The target is an HPt (histidine phosphotransfer) domain-containing protein from Devosiaceae, or possibly one domain of it. The binding site spans two loops and their flanking helices, mixing hydrophobic and charged side chains. The binder is a nanobody, and both chains are numbered sequentially.

Target sequence: MAVEPQVQLSQPSPQRPIDRVHLARQCLGDAHLEEEILRLFDTTIATYFDRLKLAESFDDLAANLHAIKGASVGVGAVSVAALARSMEAELRAGRPLRMEQVHDLGMAVEEVRGFIARFLAEAEG

Starting nanobody: EVQLVESGGGLVQAGGSLRLSCVASGIIIKNKFLAWYRQPPGNERDWVATISGDKLMYADSVKGRFTVSRDNAKNTLYLQMNSLEPEDTATYYCWDQRSMIWGQGTLVTVSS

In silico complex, binder last:
């Protein structure tokens, strides 16, 4: 039965790891605020993903996925948010996270972090 | 070095019962997120059951017939399988979420 929305999971766009329109709207066009939020997100997402990889219980996995999803929605990291949401749904159904899911999330996180690094380097220059 | 070793598989008649064991080494399984999967002949691995702390969850196809448990002193995960059906024939694997390590599997054959 194919009831699952077989949408764009695990397909982050290298050109648009962050929805810039969404971010600008959230920051009311304030470029300094955008930069500060991206700095915070960079540190936050790395921390939560590292904790996810080391998590040893259902509750720890779920908490870190929930945090990743929420932070990613906030900055417009739509691919990261979608992957985290899908993984959270697996856990709520009782199923373990597959290695491919964790790998795909890690790649999406690294793409977003690379984008942030370049974005901040340009802003500082 | 994390190792998971399943045992207890064999041939059993439909309606029968079997208890599988998964002995862990290199990790302490207390409160860990562990699961049982099965792979029917010629098919993909299917999730069967999960245990994390007191949390127990089961696939619909086995709910009410299978029970997952653990013995922390023996560092062993169990799967009690009752009312077995031919469709339960599969190689059964235990899974540790943190290390993402499978055991080698133990074959269960349910004859009609």
């Amino acid at each position: 039965m194919a009831v699952e929305p077989q949408v764009q999971l695990s397909q982050p766009s290298p050109q648009r790891p962050i929805d810039r329109v969404h971010l600008a709207r959230q920051c009311l066009g304030d470029a300094h605020l955008e930069e500060e939020i991206l700095r915070l997100f960079d540190t936050t997402i790395a921390t939560y993903f590292d904790r996810l990889k080391l998590a040893e219980s259902f509750d720890d996995l779920a908490a870190n996925l929930h945090a990743i999803k929420g932070a990613s929605v906030g900055v417009g990291a739509v691919s990261v948010a979608a992957l985290a949401r899908s993984m959270e749904a697996e856990l709520r159904a009782g199923r373990p996270l597959r290695m491919e899911q964790v790998h795909d999330l890690g790649m999406a996180v690294e793409e977003v972090r690379g984008f942030i690094a370049r974005f901040l380097a340009e802003a500082e220059g | 070095e994390v190792q998971l070793v399943e045992s207890g598989g064999g041939l059993v008649q439909a309606g029968g019962s079997l208890r599988l064991s998964c002995v862990a080494s290199g990790i302490i399984i207390k409160n860990k997120f562990l699961a049982w999967y099965r792979q029917p002949p010629g098919n993909e691995r299917d999730w069967v059951a999960t245990i994390s702390g007191d949390k127990l969850m089961y696939a619909d196809s086995v709910k009410g017939r299978f029970t997952v448990s653990r013995d922390n002193a023996k560092n062993t995960l169990y799967l009690q399988m009752n009312s077995l059906e031919p469709e339960d024939t599969a190689t059964y694997y235990c899974w540790d979420q943190r290390s993402m390590i499978w055991g080698q599997g133990t074959l269960v054959t349910v004859s009609s």

Every structure and outcome here is computed, and none is measured in an assay. Each design is made from, and compared with, the baseline, the best design so far.

## Design 1

Does mutating phenylalanine 33 to tyrosine and alanine 35 to isoleucine weaken predicted binding? Yes, greatly. In CDR1, Phe33 lies against the target's Ser57, Phe58, Leu61, Leu91 and Pro96, and Ala35 also touches that proline. The variant cannot be placed reliably. Extra bulk may crowd this largely hydrophobic patch, though either mutation could be responsible.

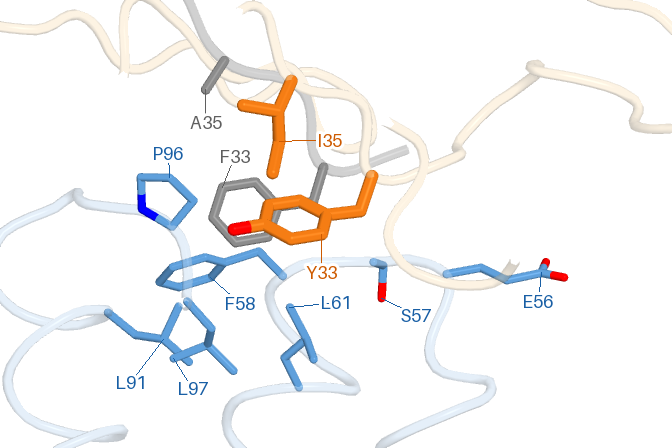
Phenylalanine 33 to tyrosine and alanine 35 to isoleucine near the target's Phe58, Leu91 and Pro96, with old side chains gray, new ones orange and target residues blue. These views use one predicted model apiece and draw its polar contacts as dashes; the text goes by what most predictions agree on, which may be fewer bonds.

## Design 2

Would serine 52 to arginine make a better or a worse binder? A worse one, the prediction says. Ser52, in CDR2, hydrogen-bonds to the backbone of the target's Phe58. Arginine keeps touching that residue but bonds to the Leu91 backbone instead. The binder's Phe33 loses its backbone bond to the target's Glu56, suggesting that the long side chain unsettles its neighbors.

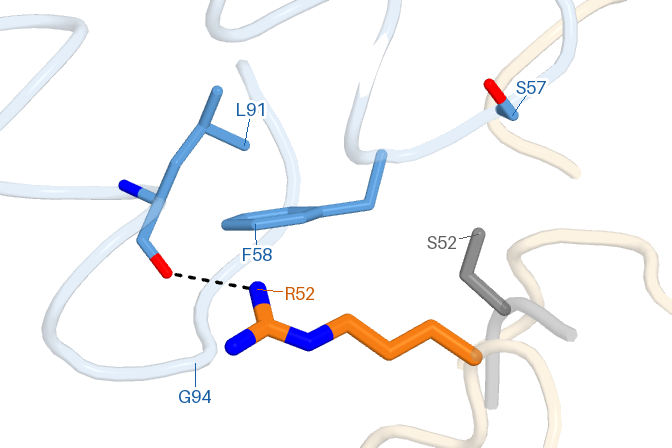
Serine 52 to arginine beside the target's Phe58 and Leu91.

## Design 3

Would you agree that lysine 32 to arginine with arginine 98 to lysine improves on the baseline? Yes, predicted binding is stronger. These CDR1 and CDR3 positions form salt bridges with the target's Glu56 both before and after. Position 32 loses its close packing there, and position 98 loses a hydrogen bond to the target's Leu54 backbone, so the contacts do not explain the gain. Both mutations enter the baseline.

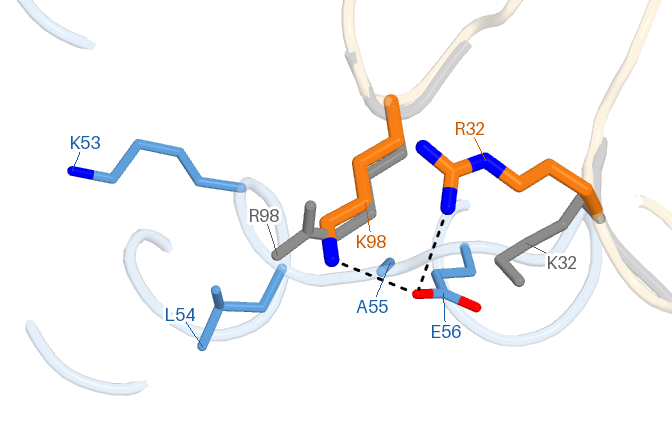
Lysine 32 to arginine and arginine 98 to lysine near the target's Leu54 and Glu56.

## Design 4

Is phenylalanine 33 to glutamate with methionine 100 to glycine an improvement or a regression? A large predicted regression, with no dependable model of the complex. Glutamate brings charge to a hydrophobic patch, while glycine removes the CDR3 side chain that touches the target's Met99 and Val102. Either could be costly.

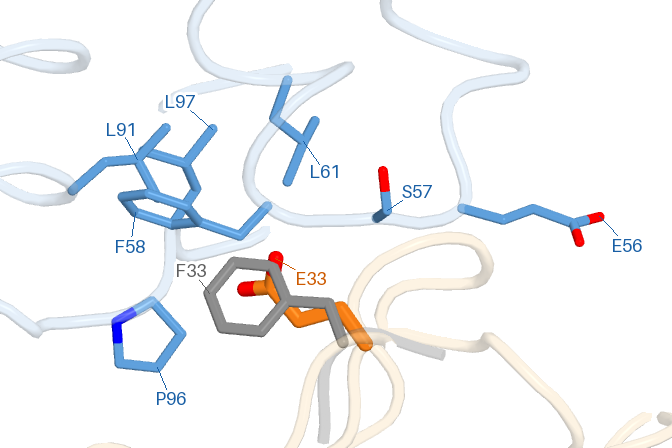
Phenylalanine 33 to glutamate among the target's Phe58, Leu61, Leu91 and Pro96.

## Design 5

Does phenylalanine 33 to valine help binding? No, predicted binding falls. Valine keeps the backbone bond to the target's Glu56 but no longer reaches Leu61 or Leu91, and the binder's Arg32 loses its salt bridge. Valine is probably too short to fill the space.

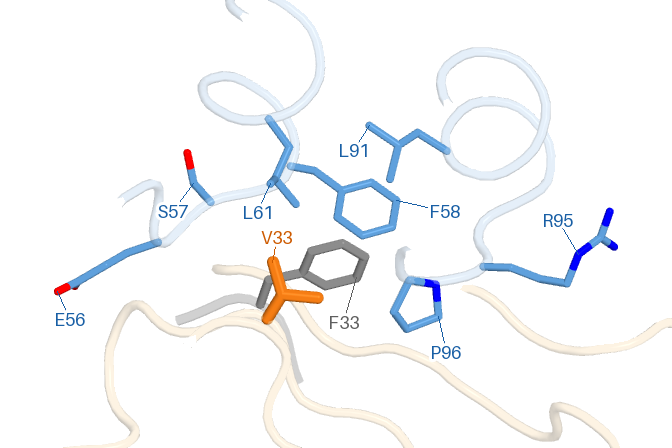
Phenylalanine 33 to valine near the target's Glu56, Leu61 and Leu91.

## Design 6

Does phenylalanine 33 to methionine weaken binding? No, it is predicted to strengthen it. Methionine gives up the target's Leu61 but retains the other contacts, including Leu91. The binder's Arg32 now nestles against the target's Glu56, and the binder's Met57 meets the target's Phe58. A long, flexible hydrophobic chain seems to fill the patch while letting its neighbors settle. Met33 joins the baseline.

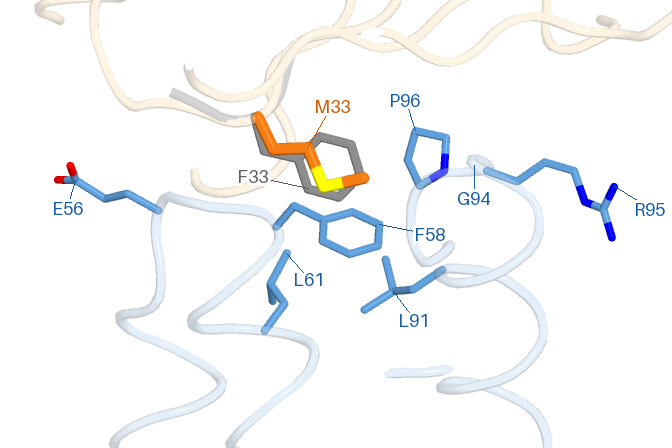
Phenylalanine 33 to methionine near the target's Phe58, Leu91 and Pro96.

## Design 7

Would arginine 32 to leucine with methionine 57 to phenylalanine make a better or a worse binder? Neither, as predicted binding is comparable. Leu32 touches the target's Glu56 without a salt bridge, and Phe57, in CDR2, meets the target's Phe58 and Gly94 as methionine does. The salt bridge may be dispensable here, or the ring may offset its loss. The baseline stands.

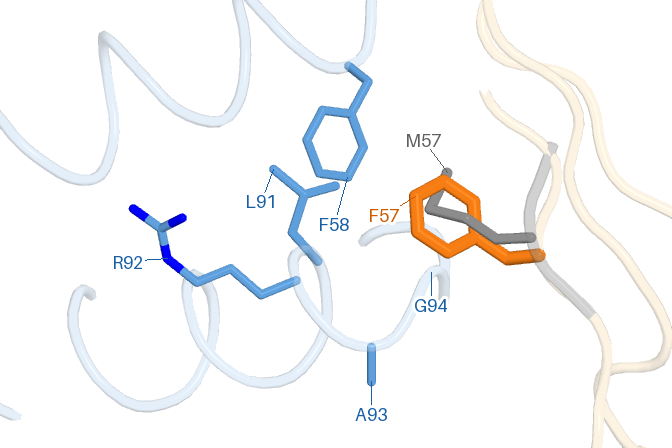
Methionine 57 to phenylalanine beside the target's Phe58 and Gly94.

## Design 8

Would you agree that isoleucine 29 to asparagine with methionine 100 to phenylalanine beats the baseline? Yes, it is predicted to bind better. Ile29, in CDR1, makes no lasting contact, whereas asparagine hydrogen-bonds to the target's Glu56. Position 100 trades the target's Val102 for its Arg98 and keeps Met99, both plausible partners for an aromatic ring. Either mutation could supply the gain, and both are carried forward.

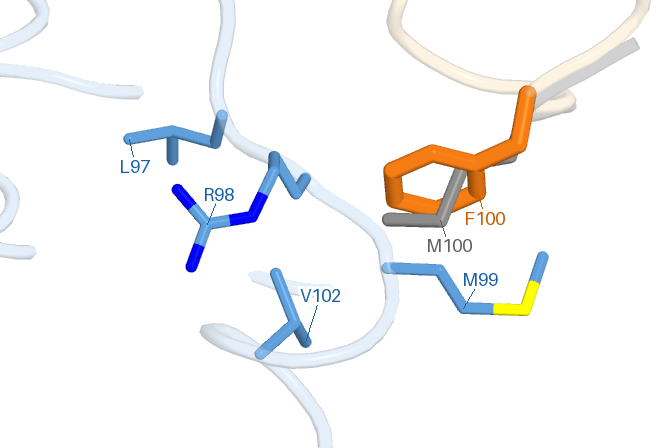
Methionine 100 to phenylalanine near the target's Arg98, Met99 and Val102.

## Design 9

Is asparagine 29 to isoleucine with arginine 32 to alanine an improvement or a regression? A predicted regression. Neither new side chain holds on to the target's Glu56. The binder's Met33 also loses its backbone bond there and slips off the target's Leu91 and Pro96, suggesting that the polar contacts help position CDR1.

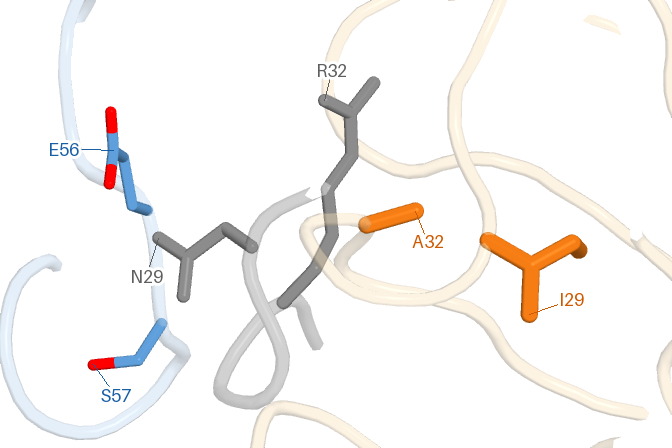
Asparagine 29 to isoleucine and arginine 32 to alanine near the target's Glu56 and Ser57.

## Design 10

Does serine 52 to threonine with phenylalanine 100 to lysine help binding? No, predicted binding drops sharply. Threonine preserves serine's contacts with the target's Phe58, while lysine leaves the target's Arg98 for Met99 and Val102. The binder's Asn29 loses its hydrogen bond, and Met33 its contact with the target's Phe58. Charge repulsion at position 100 or crowding at 52 could be the cause.

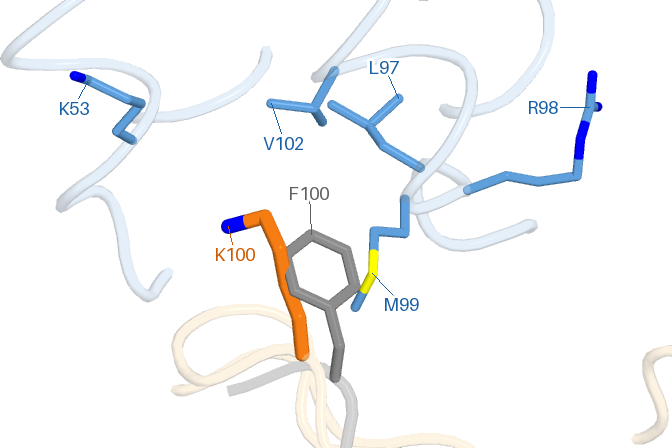
Phenylalanine 100 to lysine near the target's Arg98, Met99 and Val102.

## Design 11

Does serine 52 to leucine weaken predicted binding? Yes, severely, and no reliable binding arrangement emerges. Leucine is bulkier and lacks a hydroxyl to offer the target's Phe58 backbone. Together with the arginine result, this suggests a tight spot suited to a small polar residue.

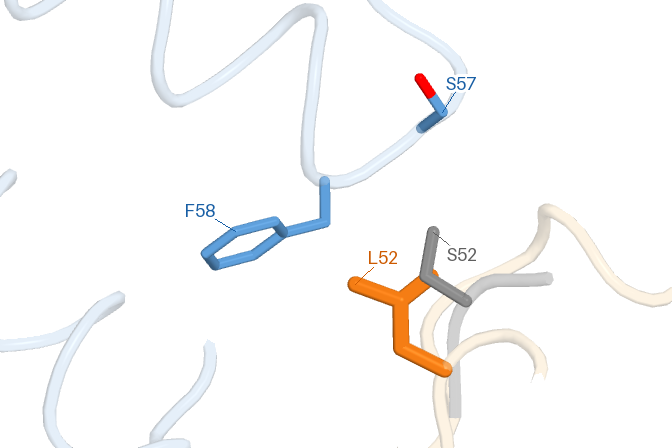
Serine 52 to leucine beside the target's Ser57 and Phe58.

## Design 12

Would lysine 98 to phenylalanine with phenylalanine 100 to serine make a better or a worse binder? A worse one, by prediction. The binder's Phe98 touches the target's Glu56 but loses Leu54, and it brings no positive charge. Ser100 only grazes the target's Met99. CDR3 probably loses useful contact at both positions.

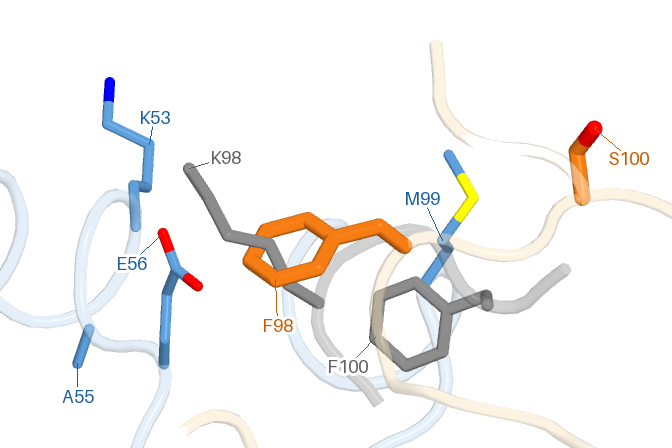
Lysine 98 to phenylalanine and phenylalanine 100 to serine near the target's Glu56 and Met99, with the old binder overlaid on the new pose.

## Design 13

Would you agree that arginine 32 to lysine with lysine 98 to arginine improves on the baseline? No, predicted binding is weaker. Lys32 keeps the salt bridge to the target's Glu56 but loses the packing, while the binder's Arg98 regains its bond to the target's Leu54 backbone. This reverses design 3 and supports the same preference, although the contacts give no clear reason.

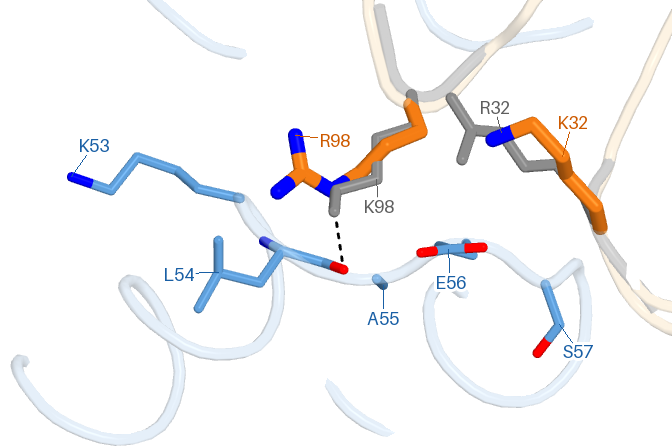
Arginine 32 to lysine and lysine 98 to arginine near the target's Leu54 and Glu56.

## Design 14

Is arginine 32 to lysine with phenylalanine 100 to valine an improvement or a regression? A predicted regression. Lys32 retains the salt bridge, but the binder's Asn29 and Lys98 lose contact with the target's Glu56. Valine misses the target's Arg98 and scarcely reaches Met99. Both regions appear to loosen.

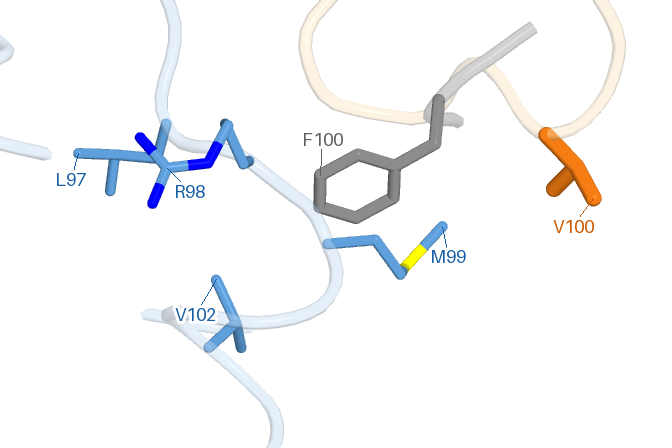
Phenylalanine 100 to valine near the target's Arg98 and Met99.

## Design 15

Does arginine 32 to glycine with phenylalanine 100 to proline help binding? No, it is predicted to be far weaker. Glycine forfeits the salt bridge and merely brushes the target's Glu56 and Ser57. Proline keeps the target's Met99 but loses its Arg98. Glycine's flexibility and proline's rigidity may also disturb the binder's loops.

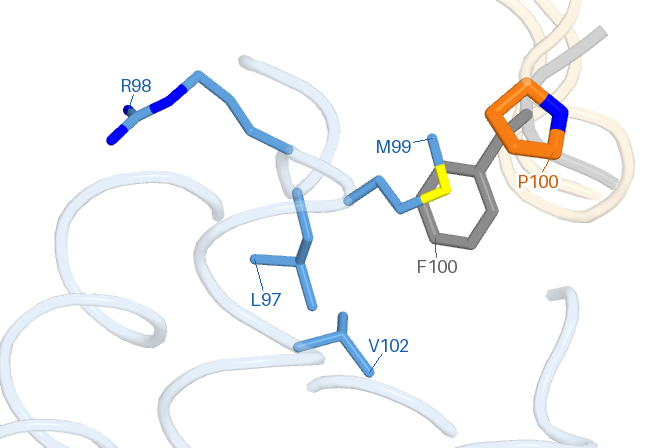
Phenylalanine 100 to proline near the target's Arg98 and Met99.

## Design 16

Does threonine 50 to glutamine with lysine 55 to leucine weaken predicted binding? Yes, greatly. In CDR2, Gln50 touches the target's Pro96 instead of hydrogen-bonding to the Gly94 backbone. Leu55 stays against the target's Phe58 but cannot form lysine's salt bridge to Asp59. The nanobody shifts, plausibly because these polar anchors are gone.

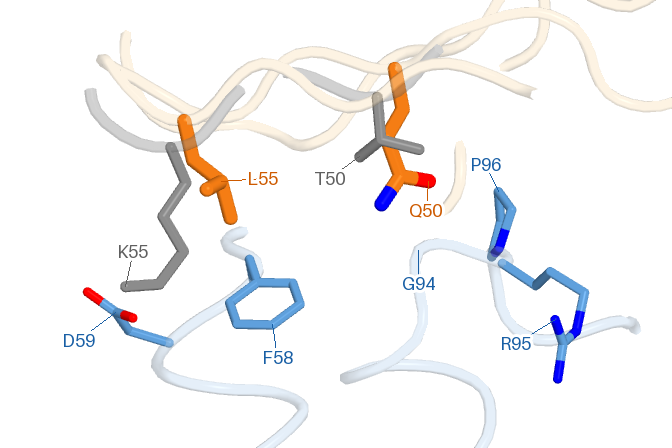
Threonine 50 to glutamine and lysine 55 to leucine near the target's Phe58, Asp59, Gly94 and Pro96.

## Design 17

Would arginine 32 to lysine with phenylalanine 100 to histidine make a better or a worse binder? The prediction is a worse one. Lys32 keeps its salt bridge to the target's Glu56, but the binder's Asn29 loses its bond there. Histidine touches the target's Met99 without Arg98, so a smaller, more polar ring may be a poor substitute, though its effect is not isolated.

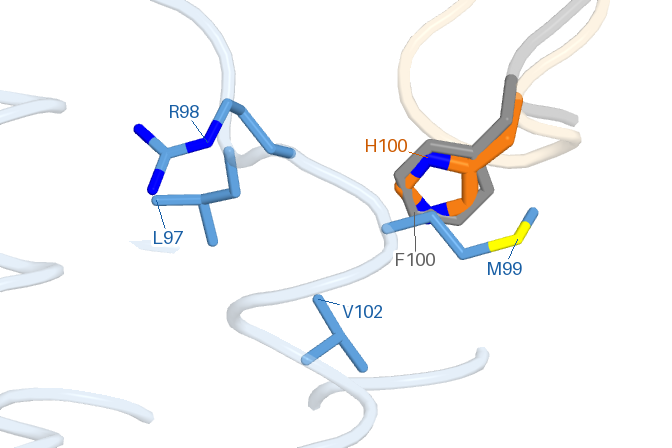
Phenylalanine 100 to histidine near the target's Arg98 and Met99.

## Design 18

Would you agree that lysine 55 to glycine with phenylalanine 100 to histidine beats the baseline? No, predicted binding is weaker. Glycine abandons the target's Phe58 and Asp59, and histidine again misses the target's Arg98. Both losses probably contribute.

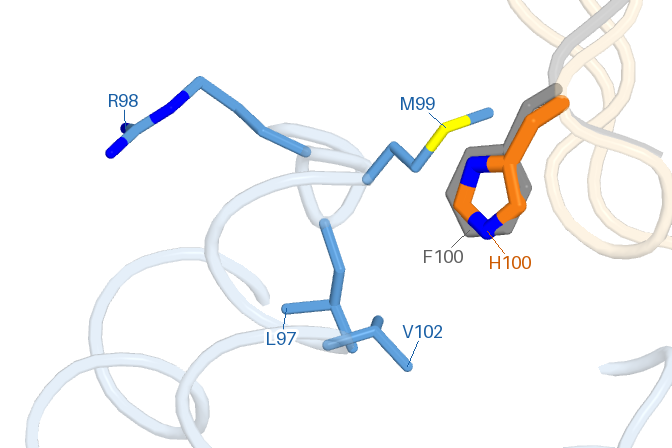
Phenylalanine 100 to histidine beside the target's Leu97, Arg98 and Met99.

## What this target wants

Design 8 is the best overall, predicted to bind far better than the starting nanobody. It carries Asn29, Arg32, Met33, Lys98 and Phe100.

Final sequence: EVQLVESGGGLVQAGGSLRLSCVASGIINKNRMLAWYRQPPGNERDWVATISGDKLMYADSVKGRFTVSRDNAKNTLYLQMNSLEPEDTATYYCWDQKSFIWGQGTLVTVSS

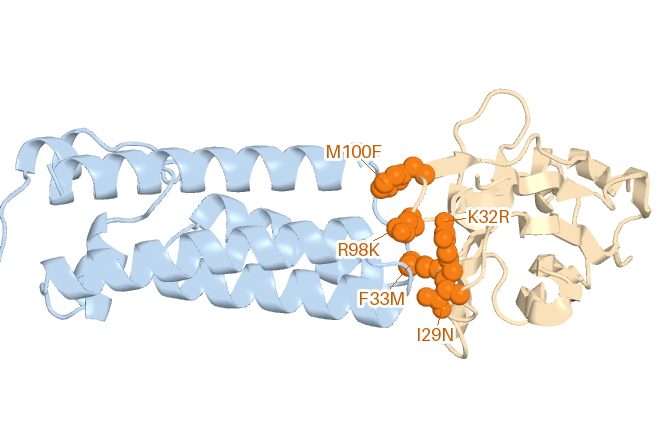
The final complex, with the target pale blue, the binder pale orange and side chains that differ from the start as orange spheres.

The predictions favor a long, flexible hydrophobic residue at binder position 33, against the target's Phe58, Leu91 and Pro96, and a small polar serine at 52. These are the only positions tested alone. The binder's Tyr37, Trp47, Trp95 and Gln97 also surround the target's Pro96, but are never varied.

Paired mutations suggest the rest. The predictions favor the binder's Asn29, Arg32 and Lys98 around the target's Glu56, although leucine at 32 is tolerated alongside Phe57. They also favor Thr50 for the target's Gly94 backbone, Lys55 for its Asp59, and a large hydrophobic ring at 100 against its Arg98 and Met99.

The changes they disfavor are bulk at 52, a short or acidic side chain at 33, a small or polar one at 100, and stripping away the polar anchors in CDR1 or CDR2.